Client: The surface we want to cover on the DUF1858 domain-containing protein is mostly helical, with a greasy patch on one side and a cluster of acidic side chains on the other. Our binder is a nanobody. Here are the two starting sequences.

Target: MEKVTADSSIIETVQMHPEIVNIFMQYGLGCIGCMAANFETIGQGAAAHGIDVEALIADINDCIAEVEGNDKKEAK
Starting binder: DVQLQASGGGSVQAGGSLRLSCVASQNVFSFFYEGWYRQVPGSQRERVALIANDVPVYAGSVEGRFTISRDNAKNSIYLQMNNLKPEDSAVYYCRAKSHSDYWGQGTQVTVSS

The two are predicted to dock like this:
Amino acid sequence: MEKVTADSSIIETVQMHPEIVNIFMQYGLGCIGCMAANFETIGQGAAAHGIDVEALIADINDCIAEVEGNDKKEAK
Amino acid sequence: DVQLQASGGGSVQAGGSLRLSCVASQNVFSFFYEGWYRQVPGSQRERVALIANDVPVYAGSVEGRFTISRDNAKNSIYLQMNNLKPEDSAVYYCRAKSHSDYWGQGTQVTVSS
């Protein structure tokens, strides 16, 4: 139930899920610091770069789910 | 198109070790994540080990016994499997996920008691 959306904070999401940092770079969004300096949300940063926001969010959530596979039952 | 070639499977006695290798056919420097999955006939594939942003993650059943690693110069990932148990017997598949989802053909691991 820890779904990331286009309205999610860039900084908070990366702090919660450091595994997704590389996805931003793969989409060509540059460094997280640069995005966070100019944009608050993931959707804002992606839209400003002409990136398909829905695709980015889907890939982010897929990675989080795969990393947290055993955690879907309960966080400890 | 990226193709993954898995190798290193075989038959070993319980307590033994095997090292699996997976080589990508093209030089793809960064996947969103990559790892190893295994499947016993009649069951769904299960995640065994995964690397995302250089962070390895393991299924609880293999933690402490298996180690995943990546060699970017060789476009390869590896799974070192120590202290193997009969329950580890399965076909092991490597996976690399980017914008597309790539799977290797699998390599059989059989652990005898």
């Amino acid at each position: 139930m820890e779904k990331v959306t286009a309205d999610s904070s860039i900084i908070e999401t990366v702090q919660m899920h450091p595994e997704i940092v590389n996805i931003f770079m793969q989409y060509g969004l540059g460094c997280i610091g640069c995005m966070a300096a100019n944009f608050e949300t993931i959707g804002q940063g992606a839209a400003a770069h002409g990136i398909d926001v829905e695709a980015l969010i889907a890939d982010i959530n897929d990675c989080i789910a795969e990393v947290e596979g055993n955690d879907k039952k309960e966080a400890k | 198109d990226v193709q993954l070639q898995a190798s290193g499977g075989g038959s070993v006695q319980a307590g033994g070790s095997l090292r699996l290798s997976c080589v990508a056919s093209q030089n793809v420097f960064s996947f969103f994540y990559e790892g190893w999955y295994r499947q016993v006939p009649g069951s769904q594939r299960e995640r065994v080990a995964l690397i995302a942003n250089d962070v390895p993650v393991y299924a609880g059943s293999v933690e402490g016994r298996f180690t995943i690693s990546r060699d970017n110069a060789k476009n390869s990932i590896y799974l070192q499997m120590n202290n193997l148990k009969p329950e580890d017997s399965a076909v092991y598949y490597c996976r690399a996920k980017s914008h597309s989802d790539y799977w290797g053909q699998g390599t059989q691991v059989t652990v005898s008691s």

How does the binder sit on that surface?

Consultant: Its three CDR loops and part of its framework cover the target's P18 to N22, I23, Q26, Y27, D59, D62, C63 and E66 to G69. The binder's F32, in CDR1, lies among I23, Q26, Y27 and D59. Its L50, in CDR2, rests against E66 and V67. On the acidic side, the binder's R95 and K97, both in CDR3, form salt bridges with the target's E66 and D59. Residues are numbered straight along each chain, not by an antibody scheme. Structures and binding outcomes alike are calculated here, not measured.

Client: Start with N to T at position 53, in CDR2. The N53 side chain hydrogen-bonds to the target's backbone at P18 and touches E19 and N22. What does the mutation do?

Consultant: It is predicted to improve binding, so this mutant becomes the running best. The T53 side chain hydrogen-bonds to the backbone of the target's E19, V21 and N22, and still touches E19 and N22. A small side chain with a hydroxyl probably suits this stretch of exposed backbone.

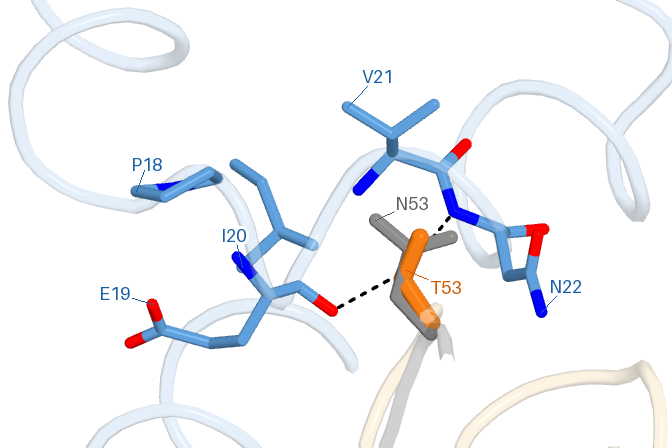
N53T in close-up, with the old side chain gray, the new one orange and the target's P18, E19, I20, V21 and N22 blue. These views use one predicted model apiece and draw its polar contacts as dashes; a bond that most other predictions lack is treated as absent in the text.

Client: Next, F to H at position 32, in CDR1. F32 nestles against the target's I23, Q26, Y27 and D59.

Consultant: This mutation is predicted to impair binding, and the running best stays as it is. H32 keeps I23 and D59 and hydrogen-bonds to Q26, but loses Y27. The binder's K97 gains a salt bridge with D62, while the F31 backbone trades its hydrogen bond to N22 for one to Q26. The likely problem is that histidine is smaller and more polar than phenylalanine in a largely greasy spot.

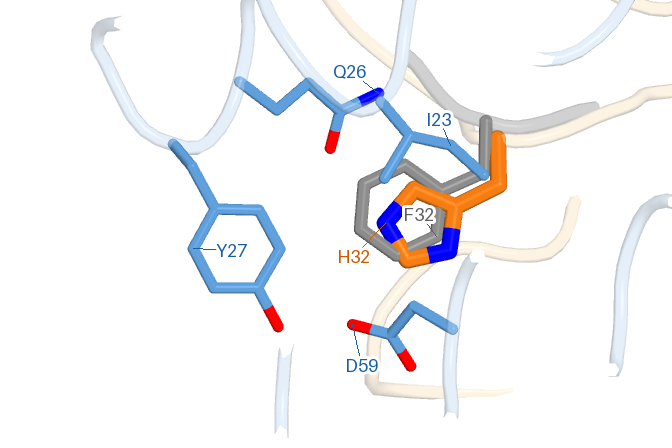
F32H in close-up, with the target's I23, Q26, Y27 and D59.

Client: What about P to T at position 56, in CDR2? P56 has no lasting contact with the target.

Consultant: The mutation is predicted to be advantageous, and the mutant is the new running best, now carrying T53 and T56. T56 doesn't reach the target either. The one recorded change is that the binder's T53 now also touches the target's V21. That is thin evidence, so the contacts don't really explain the gain.

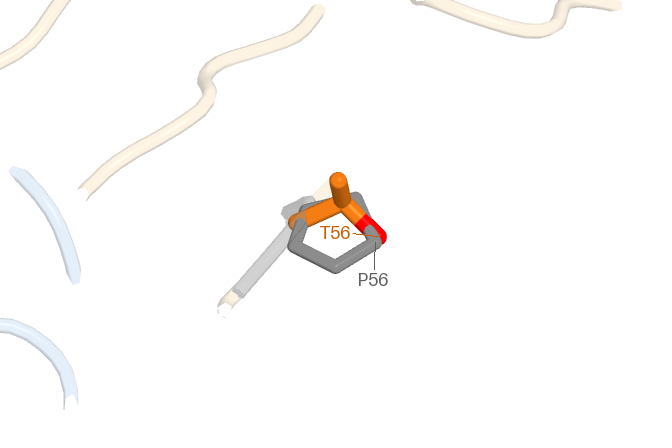
P56T in close-up; no target residue is near enough to be drawn.

Client: Now V to I at position 55, also in CDR2, where V55 rests against the target's P18 and E19.

Consultant: It is predicted to be tolerated, with binding about the same, so the running best is unchanged. I55 touches the same two residues. One greasy side chain replaces another that is only slightly smaller, which probably explains why little changes.

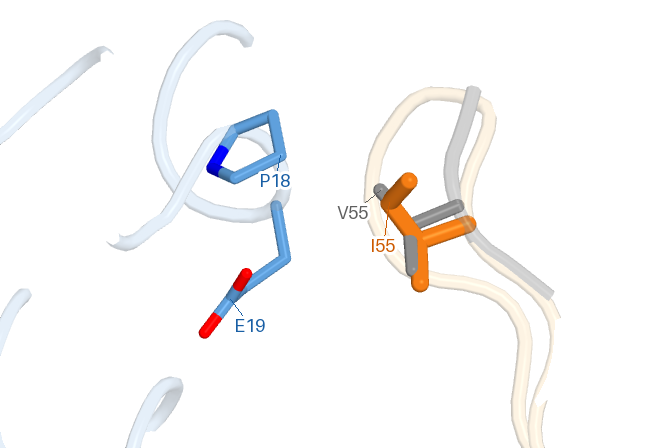
V55I in close-up, with the target's P18 and E19.

Client: And L to I at position 50, in CDR2? L50 touches the target's E66 and V67.

Consultant: Again the prediction is no real change: the mutation is tolerated but not carried forward. I50 keeps E66 and loses V67. Isoleucine matches leucine in size and greasiness, which may be enough to make up for the lost contact.

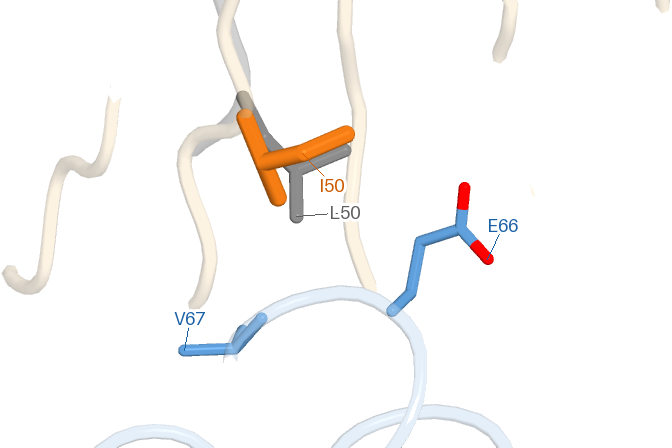
L50I in close-up, with the target's E66 and V67.

Client: Back to position 53, this time T to I. In the running best, T53 hydrogen-bonds to the target's backbone at E19 and N22 and touches E19, V21 and N22.

Consultant: That mutation is predicted to be damaging, so T53 stays. I53 touches only V21 and N22 and makes no hydrogen bonds, and the binder's L50 loses V67. Isoleucine has no polar group to offer the backbone here, which is the likely cost.

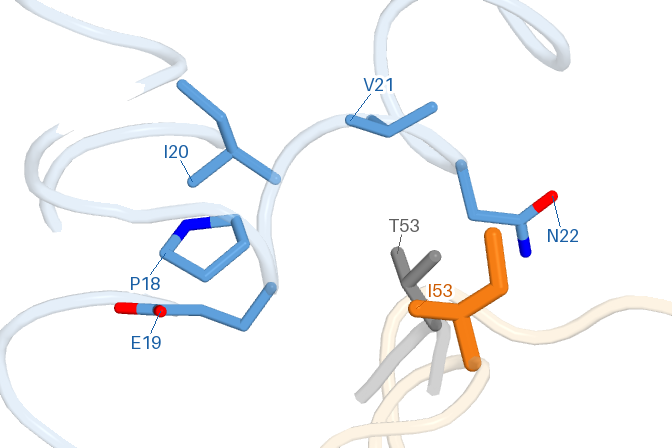
T53I in close-up, with the target's P18, E19, I20, V21 and N22.

Client: Let's move to Y33 in CDR1. It hydrogen-bonds to the target's D62 and touches D62, C63 and E66. What if Y becomes N?

Consultant: The mutant is predicted to impair binding severely, and the running best holds. The model doesn't settle on a dependable pose, so no new contacts can be read from it. Asparagine is polar but much smaller and has no aromatic ring, so it probably can't fill tyrosine's place.

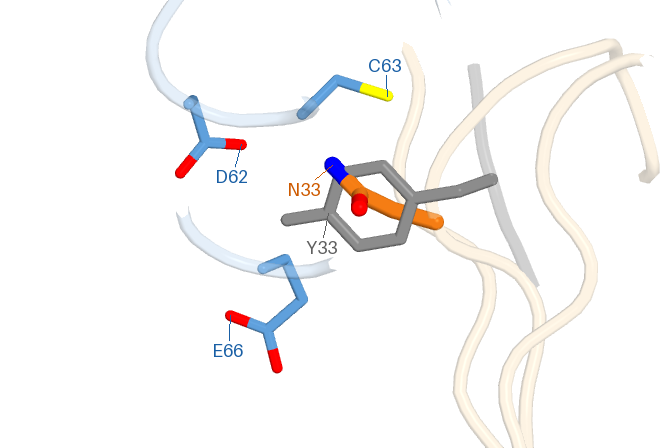
Y33N in close-up, the variant laid onto the earlier design's pose, with the target's D62, C63 and E66.

Client: Then what of Y to W at position 33, which keeps an aromatic ring?

Consultant: This mutation, too, is predicted to impair binding, though by less than the asparagine, and it is dropped. W33 still touches C63 and E66 but loses both the hydrogen bond and the contact with D62. Elsewhere, the binder's S30 backbone gains a hydrogen bond to Q26, and L50 loses V67. Tryptophan has the ring but not tyrosine's hydroxyl, which seems to matter beside an acidic residue.

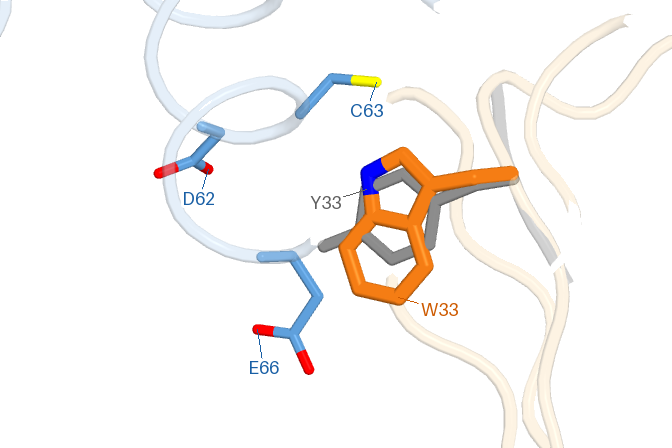
Y33W in close-up, with the target's D62, C63 and E66.

Client: Next is E to M at position 34, in CDR1. E34 makes no lasting contact with the target.

Consultant: Predicted binding stays about the same: the mutation is tolerated, and the running best keeps E34. M34 makes no target contact either. Nearby, the binder's F29 backbone gains a hydrogen bond to N22, while T53 no longer rests against N22. With position 34 away from the target, a small effect is unsurprising.

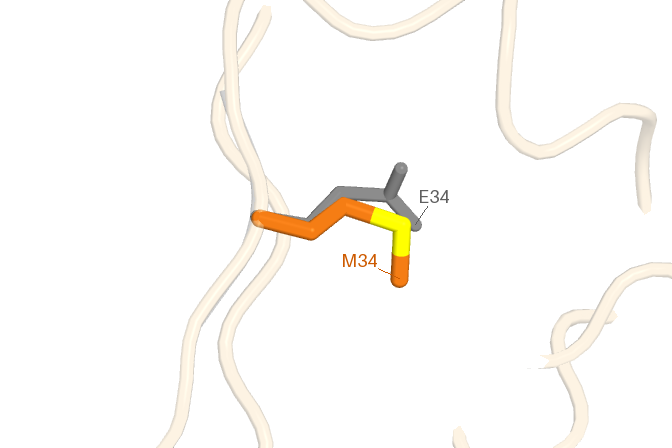
E34M in close-up; no target residue is near enough to be drawn.

Client: How about F to S at position 31, in CDR1? F31 meets the target only through its backbone, which hydrogen-bonds to N22.

Consultant: This one is predicted to improve binding, and the running best now carries S31, T53 and T56. The S31 side chain hydrogen-bonds to the target's Q26 and lies against it, and the neighboring S30 backbone takes up a hydrogen bond to N22. A small polar side chain probably suits this spot beside a polar glutamine better than a large greasy one.

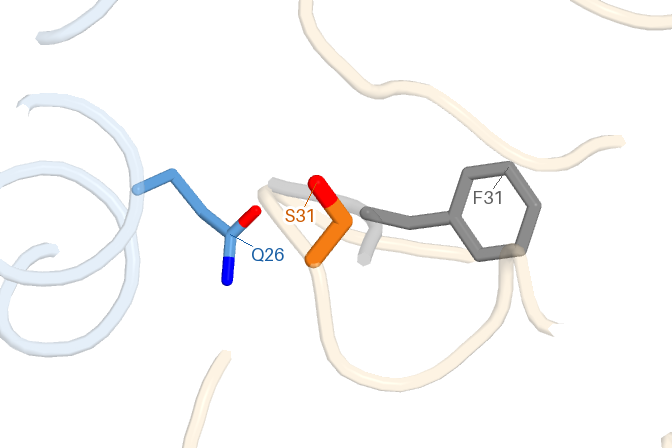
F31S in close-up, with the target's Q26.

Client: With S31 in place, does T to I at position 53 look any different? T53 still hydrogen-bonds to the target's backbone at E19 and N22, and touches both residues.

Consultant: No, the mutation is still predicted to be damaging, and T53 remains. I53 touches E19 and V21 but loses both hydrogen bonds. The S31 backbone gains one to N22, while L50 loses V67 and V55 loses P18. As before, the likely fault is a purely greasy side chain where the backbone offers polar partners.

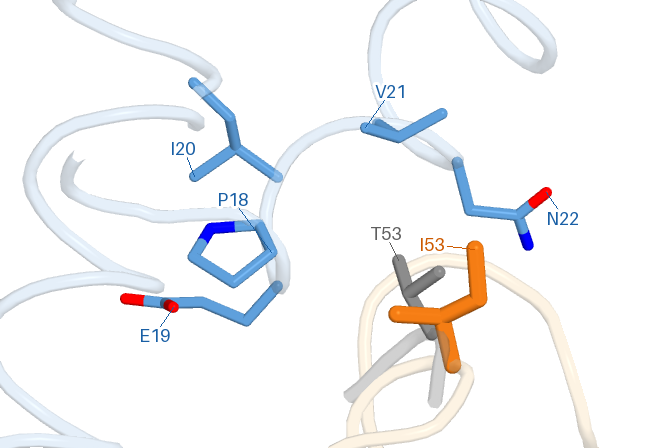
T53I on the newer design in close-up, with the target's P18, E19, I20, V21 and N22.

Client: Position 50 again, now L to N. L50 lies against the target's E66 and V67.

Consultant: Binding is predicted to suffer badly, so the mutant is set aside. N50 has no lasting contact with the target, and the whole pose shifts. The binder's F32 loses Y27, and R47 loses its hydrogen bonds to the backbone of E66 and V67. A polar side chain is probably a poor stand-in for a greasy one here.

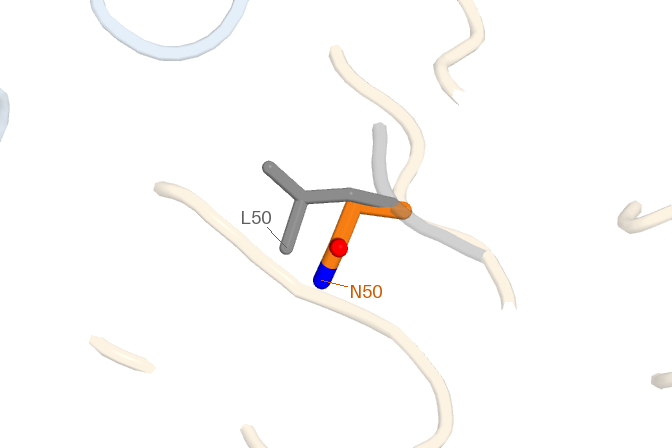
L50N in close-up, the old binder laid onto the new pose; no target residue is near enough to be drawn.

Client: What does S to D do at position 31, where S31 hydrogen-bonds to the target's Q26 and rests against it?

Consultant: Little, by the prediction: the mutation is tolerated, and S31 is kept. D31 still touches Q26 but without the hydrogen bond, so that bond doesn't look decisive by itself. Aspartate is also small and polar, which may be why the change costs so little.

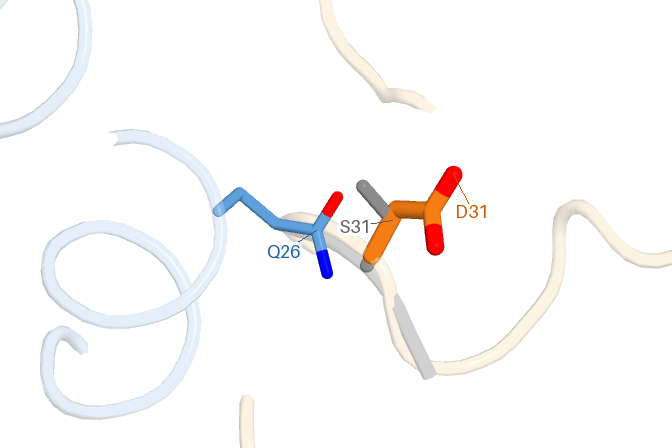
S31D in close-up, with the target's Q26.

Client: And L to F at position 50, a larger greasy side chain in place of the one touching E66 and V67?

Consultant: It is predicted to impair binding, and the running best keeps L50. F50 holds on to E66 and V67 and adds the target's N70. However, the binder's Y37 no longer touches E66, and R47 loses its hydrogen bond to the V67 backbone. The extra bulk may be disturbing these neighbors.

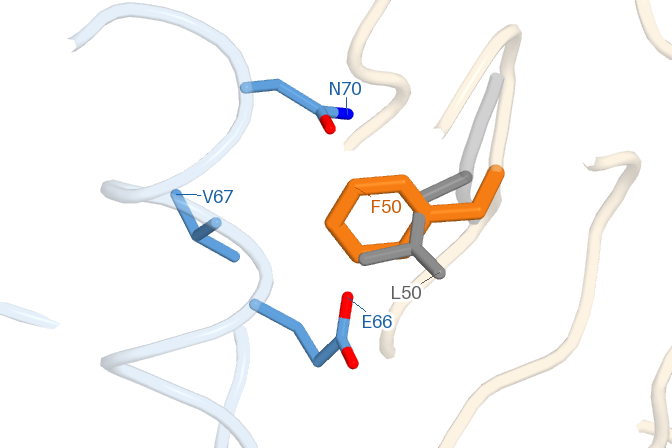
L50F in close-up, with the target's E66, V67 and N70.

Client: Then the opposite, L to A at position 50, again giving up the side chain that meets E66 and V67?

Consultant: The mutation is predicted to be highly damaging, and L50 stays. The model gives no pose firm enough to read contacts from. Alanine is greasy but small, so it probably leaves too little surface to replace leucine.

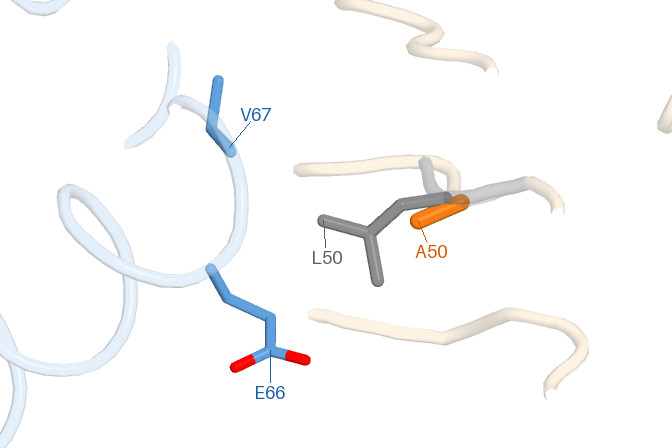
L50A in close-up, the variant laid onto the earlier design's pose, with the target's E66 and V67.

Client: A similar cut at position 32: F to A. F32 touches the target's I23, Q26, Y27 and D59.

Consultant: A large loss is predicted here, so F32 remains. A32 touches only I23, and the binder's S31 loses both its hydrogen bond and its contact with Q26. Removing the aromatic ring likely strips away most of what this position contributes.

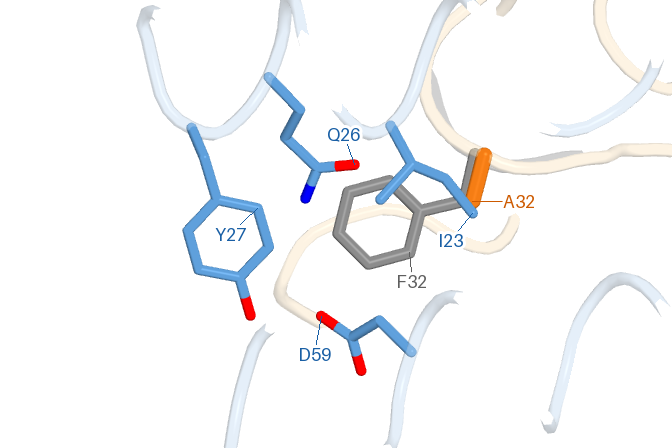
F32A in close-up, with the target's I23, Q26, Y27 and D59.

Client: What about A to P at position 52, in CDR2? A52 touches the target's E19.

Consultant: The mutant is predicted to impair binding, and A52 is retained. P52 still touches E19, while S31 loses its hydrogen bond to Q26. Losing that same bond costs little in the S31D mutant, so the contacts leave this result largely unexplained.

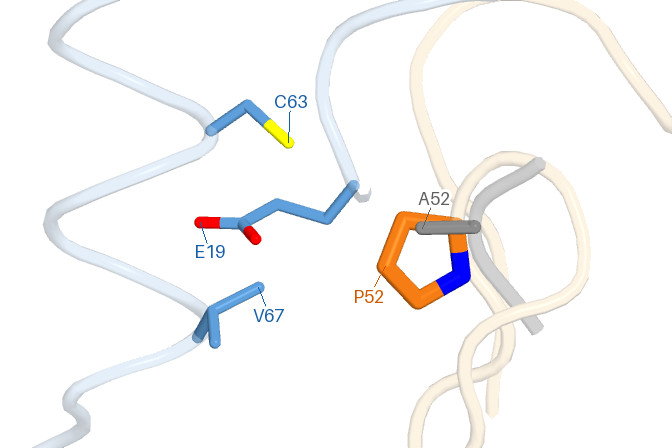
A52P in close-up, with the target's E19, C63 and V67.

Client: One more aromatic swap: F to W at position 32, where F32 meets I23, Q26, Y27 and D59.

Consultant: This mutation is predicted to be damaging, so the running best keeps F32. W32 touches all four of the same residues. Around it, though, S31 no longer rests against Q26 and Y33 no longer touches D62, while the S31 backbone gains a hydrogen bond to N22. Tryptophan's larger ring system may be crowding its neighbors.

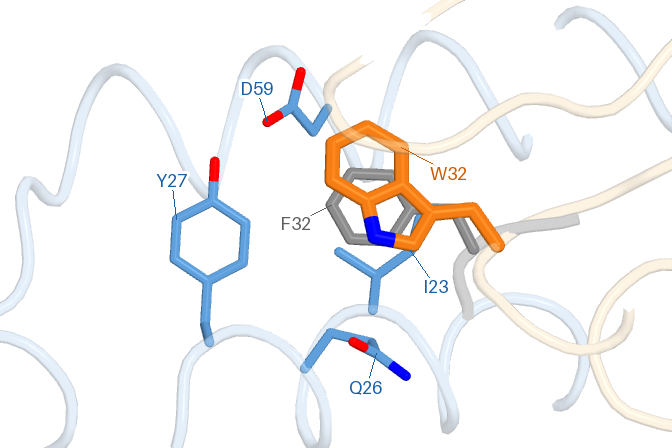
F32W in close-up, with the target's I23, Q26, Y27 and D59.

Client: So which design comes out on top, and what does it carry?

Consultant: The best is the starting nanobody with F31S, N53T and P56T. It is predicted to bind far better than the start, with a confidently modelled interface.

Final binder: DVQLQASGGGSVQAGGSLRLSCVASQNVFSSFYEGWYRQVPGSQRERVALIATDVTVYAGSVEGRFTISRDNAKNSIYLQMNNLKPEDSAVYYCRAKSHSDYWGQGTQVTVSS

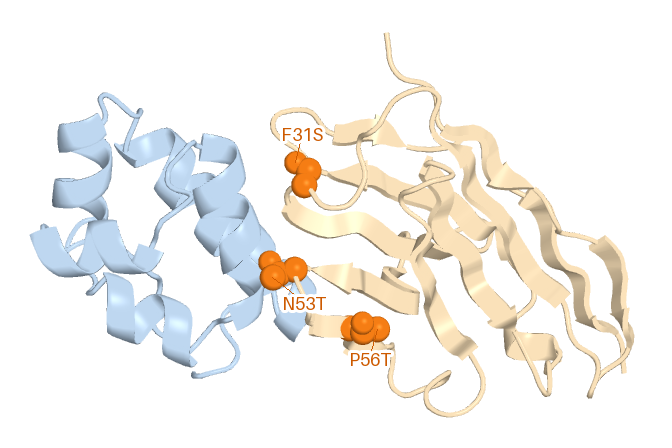
The whole final complex, target pale blue and binder pale orange, with the side chains that differ from the start as orange spheres.

Client: What does this target want from a binder?

Consultant: The predictions favor a greasy, aromatic anchor at position 32, facing the target's I23, Q26, Y27 and D59. Phenylalanine does best there: histidine and tryptophan are worse, and alanine is much worse. Position 33 favors tyrosine, which combines a ring with a hydroxyl near D62, C63 and E66.

Position 50 calls for a mid-sized greasy side chain against E66 and V67. Leucine and isoleucine score alike, phenylalanine seems too big, and alanine and asparagine are best avoided. Position 55 accepts valine or isoleucine beside P18 and E19.

At position 53, the predictions favor a small side chain that can hydrogen-bond to the backbone around E19 to N22. Threonine beats asparagine, and isoleucine is worse in both designs where it is tried. Position 31, next to Q26, favors something small and polar: serine beats phenylalanine, and aspartate matches serine.

Some lessons are less certain. Threonine at position 56 helps and proline at position 52 hurts, but the contacts don't say clearly why. The binder's R47, R95 and K97 pair with the target's E66, V67 and D59. None of the three is mutated here, so their value is inferred from contacts alone. Still, with D59, D62 and E66 all acidic, keeping positive charge on that side is sensible, and adding negative charge there is a risk.